The target is a fumarylacetoacetate hydrolase family protein from Bacteroidota, possibly just one domain of it.

Target sequence: MKIICLGQNYPHGEAAAPPQPVIFLKPDSCILHGGNPFFLPEFSQRITLEAELAVRICRLGKYIDPRFAHKYYDAFTLGIDFTAQDLYDRLAAEGQPVDIAKGFDGAAAIGRWIDKGAFEDPGRICFGLSDGEKDVMRGEAGQMRFSIDQAIGIVSRYYTLKTGDILLTGAPAAALTVKGGERFTGWIDREEVLRLKIK

The binder is a nanobody, numbered sequentially along its chain rather than by an antibody scheme.

Starting design: EVQLVESGGGLVQAGESLRLSCAASGSDFEFEVMGWYRQPPGKQREGVAAISLDGVPYYAESVKGRFAISKANAKNTVYLQMNSLRPEDTAVYYCKVYYGLVSYWGQGTQVTVSS

In silico complex, binder last:
């Protein structure tokens, strides 16, 4: 299975965005297995994270018409998109692929899946990340530049979607730099779906 | 829309200096990398220098020791100090900024170095 990620899928003030969402992959080896802490890797001095609505693919398909995209996913959760940001910045400055900076082991945390039937309108789903005192990241799916259905149409032109694939739908909030000892709780609507410890 | 405004280009003699500047506006995010590319007459665009958000500079081999890239505090502004200019540095110089896997480019400014 694979993790298909969208970049620049939320508006950022008055800034222009590309005409299509940015698409990149994280391998399934990125997935931080349940309950395990995220260990700060030795190759990076600055790790950032972004909280994103995650969508579970439940059907094989390619060249999916957005009008039928709803048939290809069955659940939502919160996903965390980690980046080794100093490595990312160096690779980008050198004109090199940035894949390793987003695709290293543990670079994705995936919460508990909630059946899509629990939601009346995917476009009204709110999600966020809390540090125990306040929300440090918040988003609303209705603010996406490309809806889940539109995104499935776009990404399925390039990749065959398979059961178990995960779509990370983009980050509405600025990336947060993390440090050892931090703890976060992730939520969608009224449900806690993720606990994350940074070590 | 991200807007990039370059300035500081012009005509100079070999051995002289110029300072290019580029101000990025139209966004509320900080660019991960800012830098300069150049297109010499009849040649393809090539990288010159870049600087990361943390202030780490990167240079093409042909300009190391002669050019210095820096960024302004508290602004999306990047500078290129070009010393000991040579006729082969003649080119249109483009500002480039990078955020979220996307590059944004300026319109370019002409630098001409005469013998």
């Amino acid at each position: 299975m694979k993790i298909i990620c969208l970049g620049q899928n939320y508006p950022h003030g008055e800034a222009a965005a590309p005409p299509q969402p940015v698409i990149f992959l994280k391998p399934d080896s990125c997935i931080l297995h349940g309950g395990n802490p995220f260990f700060l890797p030795e190759f990076s001095q600055r790790i950032t994270l972004e909280a994103e609505l995650a969508v579970r693919i439940c059907r094989l398909g390619k060249y999916i018409d957005p009008r039928f995209a709803h048939k290809y996913y069955d659940a939502f959760t919160l996903g965390i998109d980690f980046t080794a940001q100093d490595l990312y910045d160096r690779l980008a400055a050198e004109g090199q692929p940035v894949d390793i900076a987003k695709g290293f082991d543990g670079a994705a945390a995936i919460g508990r899946w909630i059946d899509k039937g629990a939601f009346e309108d995917p476009g009204r789903i709110c999600f966020g990340l809390s540090d125990g005192e306040k929300d440090v990241m918040r988003g609303e799916a209705g603010q996406m530049r490309f809806s889940i259905d539109q995104a499935i149409g776009i990404v399925s032109r390039y990749y065959t979607l398979k059961t178990g694939d995960i779509l990370l739908t983009g980050a509405p909030a600025a990336a947060l730099t993390v440090k050892g000892g931090e703890r976060f709780t992730g939520w969608i609507d009224r449900e806690e779906v993720l606990r994350l410890k940074i070590k | 829309e991200v807007q990039l405004v370059e300035s500081g280009g012009g005509l100079v003699q070999a051995g002289e200096s110029l300072r290019l500047s580029c101000a990025a506006s139209g966004s509320d995010f900080e660019f991960e990398v800012m830098g300069w590319y150049r297109q010499p007459p009849g040649k393809q665009r090539e990288g010159v220098a870049a600087i990361s958000l943390d202030g780490v500079p990167y240079y093409a081999e042909s300009v190391k020791g002669r050019f210095a890239i820096s960024k302004a505090n508290a602004k999306n502004t990047v500078y290129l100090q070009m010393n000991s200019l040579r006729p082969e540095d003649t080119a249109v110089y483009y500002c480039k900024v990078y955020y979220g896997l996307v590059s944004y480019w300026g319109q370019g400014t002409q630098v001409t170095v005469s013998s």

The site includes a helical stretch of the target around Y88, D89 and A93, loop residues from Q8 to P18, and strand residues such as F24, E50 and D81. All structures and effects on binding here are computed predictions, not measurements. Each trial mutates the working design, the best so far, and is compared with it.

## Trial 1: S52N

Q: What is the expected affinity change for the S52N variant, in the binder's CDR2?

A: A decrease. S52 only grazes the target's D89. Asparagine could in principle reach further and donate a hydrogen bond, but the variant has no reliable modelled pose, so contacts cannot explain the loss. The working design keeps S52.

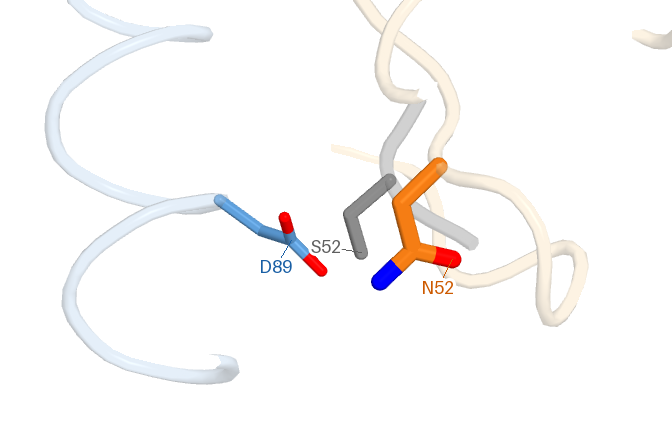
S52N beside the target's D89, with the old side chain gray, the new one orange and target residues blue. In every panel, a dashed line is a polar contact in that particular model; the text counts only contacts that most of the models share.

## Trial 2: G26E

Q: Does G26E, in CDR1, hurt the binder's predicted binding?

A: Yes, it hurts. G26 lies lightly against the target's E14, A15 and A16. Glutamate may crowd this loop or repel E14, though without a trustworthy pose for the variant that is conjecture. G26 stays.

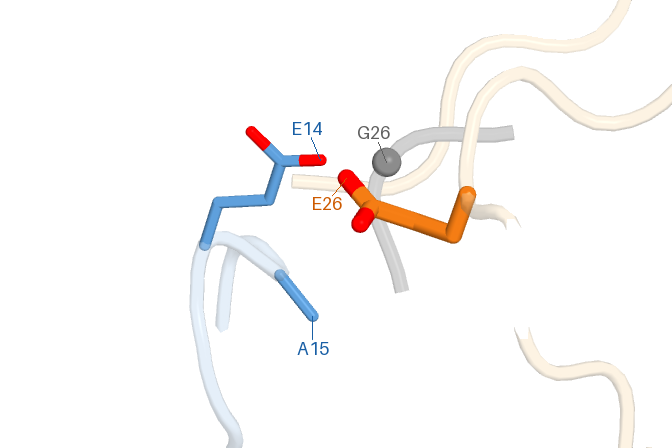
G26E laid onto the earlier design's pose, near the target's E14 and A15.

## Trial 3: Y98R

Q: Is predicted binding lower or higher after Y98R, in CDR3?

A: Lower. Y98 rests against the target's Y88 and A92, a largely nonpolar surface. A flexible, charged arginine is probably a poor substitute for a ring there, but the variant cannot be placed with confidence. Y98 is kept.

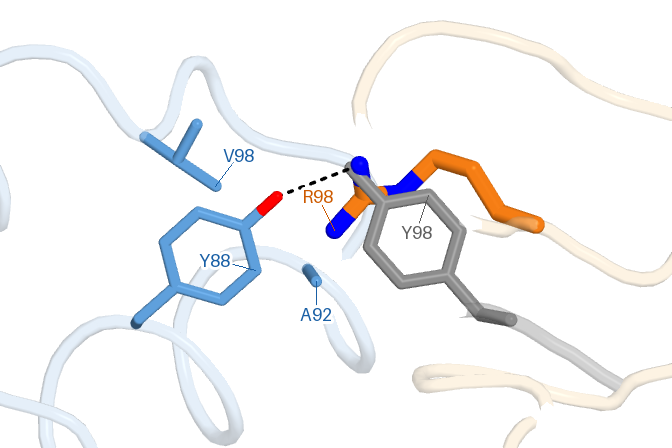
Y98R with the target's Y88, A92 and V98.

## Trial 4: G100Y

Q: Does G100Y, in CDR3, hurt or help modelled binding?

A: It helps greatly. G100 offers only a backbone hydrogen bond to the target's Q8. Y100 instead nestles against G7, Q8, F24, E50 and K102, hydrogen bonds to E50 and D81, and makes a backbone hydrogen bond to Y88. Tyrosine seems to fill a pocket that glycine leaves empty, burying its ring while its hydroxyl finds acidic partners. This variant becomes the working design.

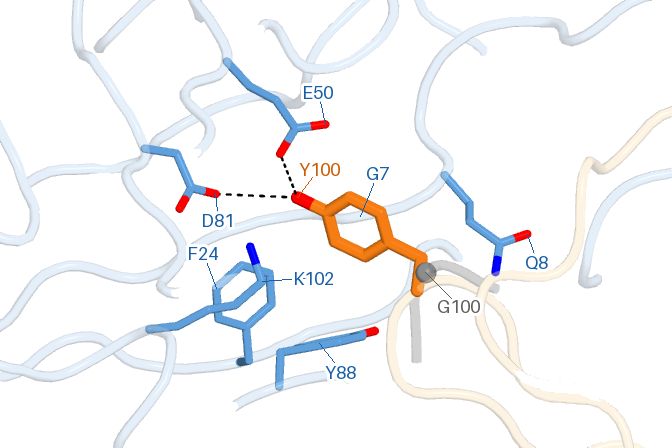
G100Y among the target's G7, Q8, F24, E50, D81, Y88 and K102.

## Trial 5: Y99W

Q: Would the Y99W variant, in CDR3, be preferred over the working design for engaging the target?

A: No; neither is predicted to bind better. Both residues lie against the target's Q8 and make a backbone hydrogen bond to it. Tryptophan also touches H12, but the larger ring brings no evident gain. Y99 remains.

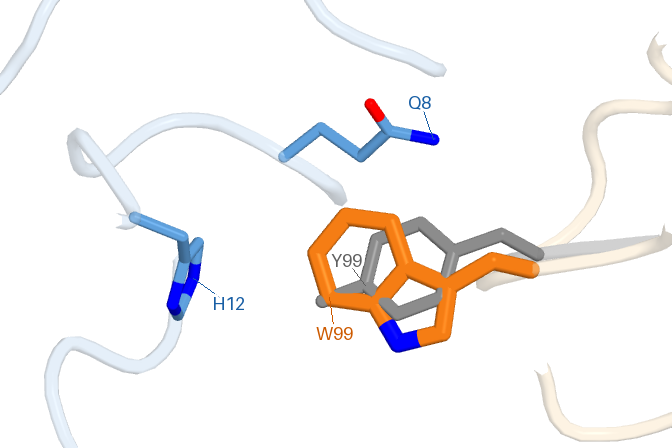
Y99W next to the target's Q8 and H12.

## Trial 6: F29W

Q: Could you tell me whether F29W, in CDR1, improves affinity?

A: No, predicted affinity is steady. F29 leans on the target's H12, whereas W29 hydrogen bonds to the H12 backbone and leans on A15. The indole NH supplies a donor that phenylalanine lacks, yet the exchange of contacts appears to come out even. F29 stays.

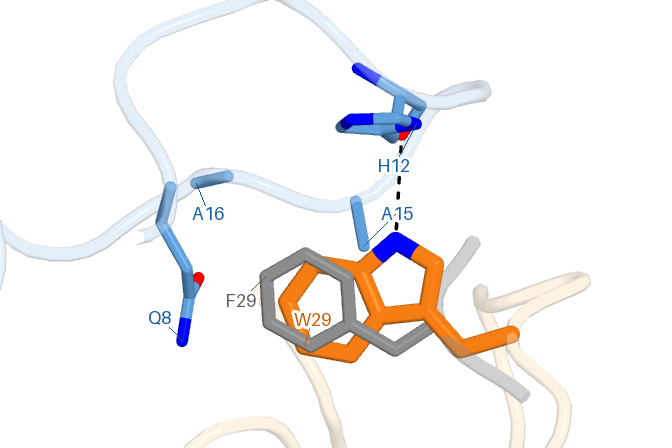
F29W with the target's Q8, H12, A15 and A16.

## Trial 7: S52N

Q: What is the expected affinity change for S52N in CDR2 of the present working design, which carries Y100?

A: An increase. S52 now sits against the target's D89, and N52 keeps that contact while adding a hydrogen bond, a natural pairing of amide and carboxylate. Elsewhere, the binder's G26 gains a backbone-to-backbone hydrogen bond with the target's A16.

The same mutation fares worse in trial 1, and the two backgrounds differ only at position 100. Perhaps Y100 settles the binder enough for asparagine to make use of D89. N52 joins the working design.

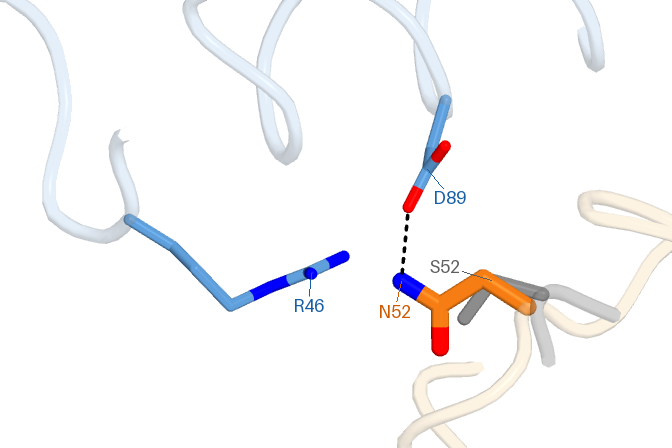
S52N with the target's R46 and D89.

## Trial 8: Y98F

Q: Does Y98F, in CDR3, hurt predicted binding?

A: No, binding is essentially unchanged. Phenylalanine preserves the contacts with the target's Y88 and A92 and also reaches V98. Taken with the arginine result, this suggests that the ring matters and the hydroxyl is dispensable. The working design retains Y98.

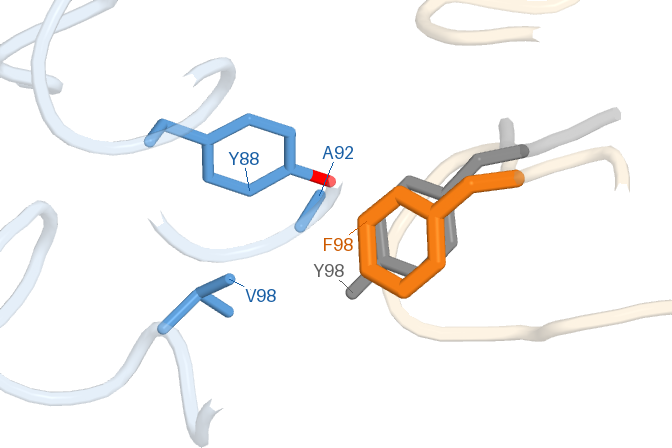
Y98F against the target's Y88, A92 and V98.

## Trial 9: S27E

Q: Is modelled binding lower or higher after S27E, in CDR1?

A: Neither; it is essentially the same. S27 just brushes the target's A15, and glutamate makes fuller contact with it. The binder's Y58 gains contact with D89, while its G26 loses the backbone hydrogen bond to A16. These shifts may cancel, and the new charge finds no partner. S27 stays.

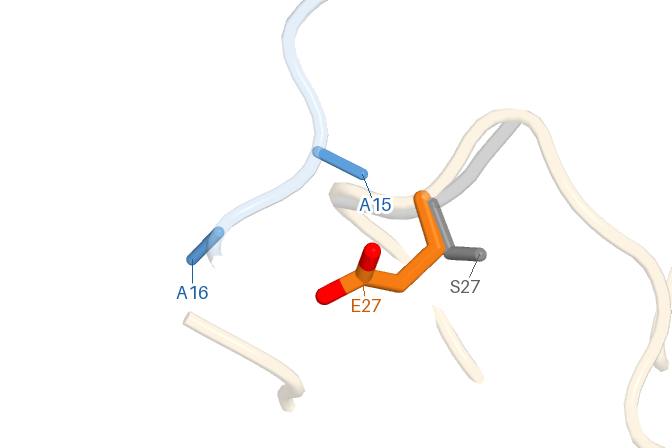
S27E near the target's A15 and A16.

## Trial 10: Y99L

Q: Does Y99L, in CDR3, hurt or help predicted binding?

A: It hurts badly. In the working design, Y99 lies against the target's Q8 and hydrogen bonds to H12. Leucine loses both interactions, retaining only the backbone hydrogen bond to Q8. The binder's neighbouring Y100 also loses its packing against E50, its hydrogen bond to D81 and its backbone hydrogen bond to Y88.

Since tryptophan is tolerated, a large aromatic residue at 99 may help hold Y100 in its pocket. Y99 is kept.

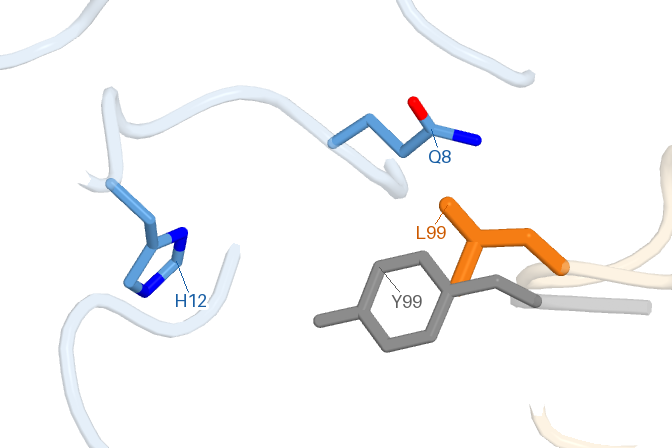
Y99L beside the target's Q8 and H12.

## Trial 11: V33W

Q: Would the V33W variant, in CDR1, be preferred over the working design?

A: No, the working design is predicted to bind far better. V33 fits against D89 and A93 on the target's helix. Tryptophan is probably too bulky for that space, although no dependable pose is available to show a clash. V33 remains.

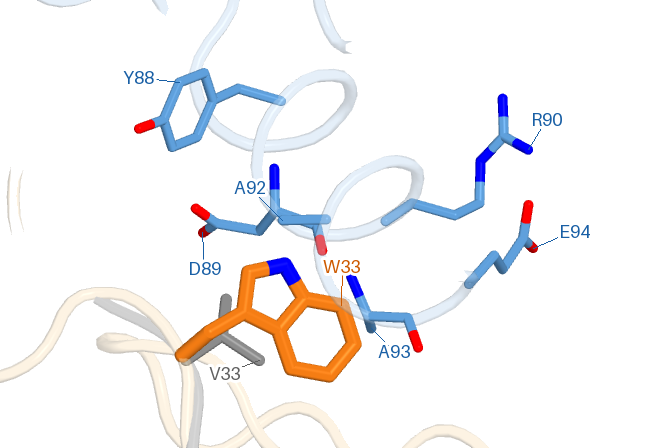
V33W laid onto the earlier design's pose, with the target's Y88, D89, R90, A92, A93 and E94.

## Trial 12: N52K

Q: Could you tell me whether N52K, in CDR2, improves affinity?

A: No, predicted affinity drops sharply. Lysine might seem a good match for the target's D89, but it merely lies against D89 and A93, forming no salt bridge and giving up the hydrogen bond of N52. The binder's D54 loses its salt bridge with R46, its V33 trades contact with D89 for A92, and its D28 loses a hydrogen bond to the E14 backbone. The long side chain apparently disturbs the surrounding fit. N52 stays.

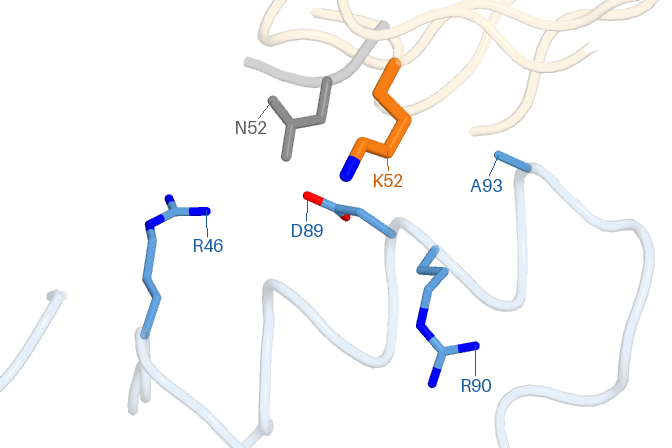
N52K with the target's R46, D89, R90 and A93.

## Trial 13: Y104S

Q: What is the expected affinity change for Y104S, in CDR3?

A: A large decrease. Y104 only skims the target's Q8, A16 and P18, and the variant yields no convincing pose. Such light contacts do not explain so large a loss; the ring may instead support the shape of CDR3. Y104 is retained.

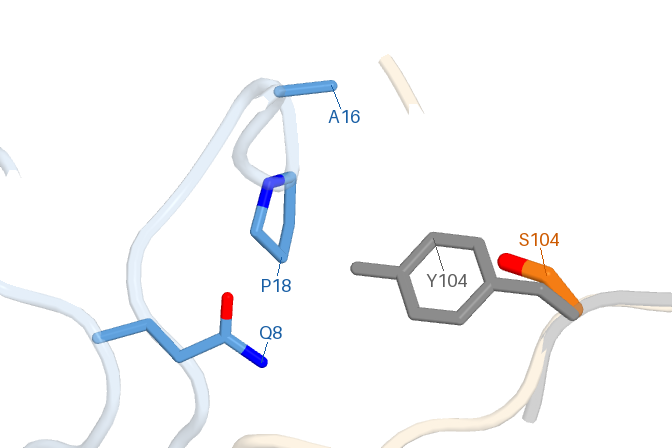
Y104S laid onto the earlier design's pose, near the target's Q8, A16 and P18.

## Trial 14: Y58D

Q: Does Y58D, in CDR2, hurt modelled binding?

A: Yes, severely. Y58 covers the target's R90 and A93. Aspartate gives up that packing and puts a negative charge close to the target's E94, and both changes plausibly contribute. In CDR1, D28 also loses its hydrogen bond to the E14 backbone and F29 its contact with A15. Y58 stays.

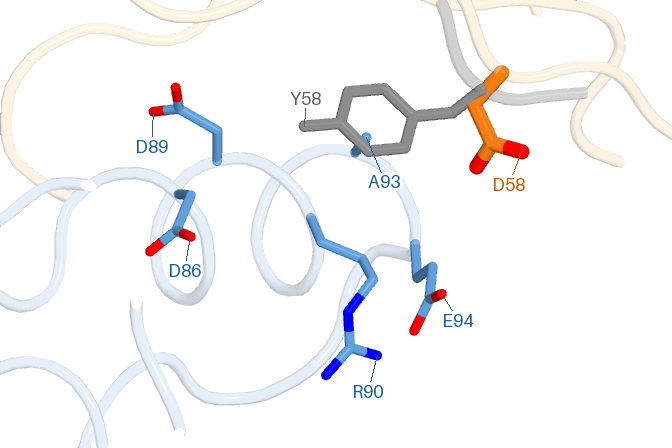
Y58D with the target's D86, D89, R90, A93 and E94.

## Trial 15: L53R

Q: Is predicted binding lower or higher after L53R, in CDR2?

A: Higher. L53 has no consistent contact with the target, and R53 only grazes Q85, so direct contacts hardly account for the gain. Arginine may suit an exposed position better than leucine, or complement acidic target residues from a distance. R53 enters the working design.

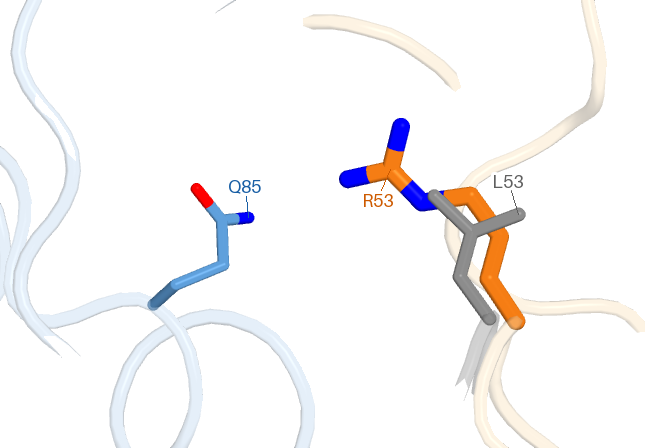
L53R near the target's Q85.

## Trial 16: S27R

Q: Does S27R, in CDR1, hurt or help predicted binding?

A: Neither. Where serine barely reaches the target's A15, arginine lies against both E14 and A15, though it makes no salt bridge. As with glutamate here, the binder's G26 loses its backbone hydrogen bond to A16, which may offset the added contact. S27 is kept.

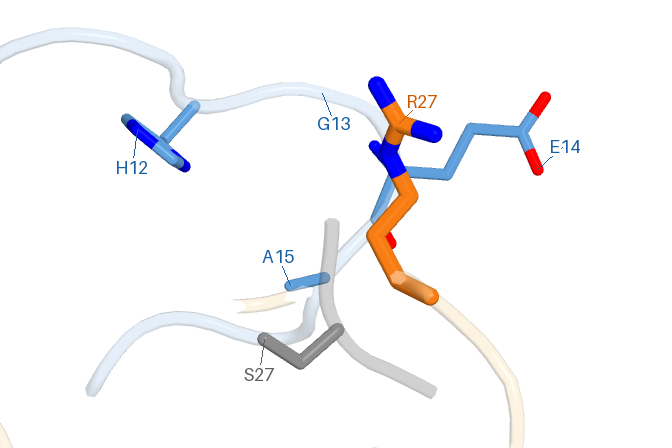
S27R with the target's H12, G13, E14 and A15.

## The resulting design

The best design overall is that of trial 15, carrying G100Y, S52N and L53R. It is predicted to bind far better than the starting design, and its interface is modelled with confidence.

Final design: EVQLVESGGGLVQAGESLRLSCAASGSDFEFEVMGWYRQPPGKQREGVAAINRDGVPYYAESVKGRFAISKANAKNTVYLQMNSLRPEDTAVYYCKVYYYLVSYWGQGTQVTVSS

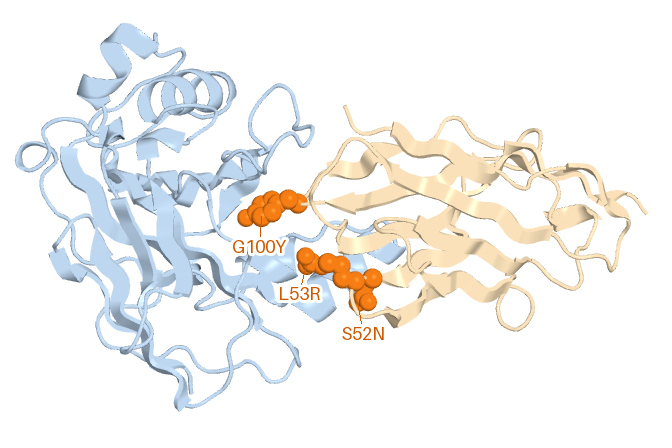
The whole final complex, with the target pale blue, the binder pale orange and side chains that differ from the start as orange spheres.

## What this target wants

The predictions favor an aromatic CDR3, above all a tyrosine at binder position 100 that packs by the target's F24 and hydrogen bonds to E50 and D81. Beside it, position 99 accepts tyrosine or tryptophan, and 98 accepts tyrosine or phenylalanine. The binder's L101, never varied, lies against the target's V22, F24, Y88 and V98, and its Y104 is worth keeping despite sparse contacts.

Along the target's helix, they favor a compact valine at binder position 33, tyrosine at 58 and, once Y100 is present, asparagine at 52 to pair with D89. Arginine is preferred to leucine at 53, for uncertain reasons. The binder's E32 and D54, both untested, add a hydrogen bond to Y88 and a salt bridge with R46. Facing the target's loop, glycine is preferred to glutamate at 26, while the substitutions tried at 27 and 29 make little difference.

The predictions argue against replacing the rings at 58, 98, 99 or 104 with the nonaromatic residues tried, against great bulk at 33 or lysine at 52, and against acidic side chains close to the target's E14 or E94.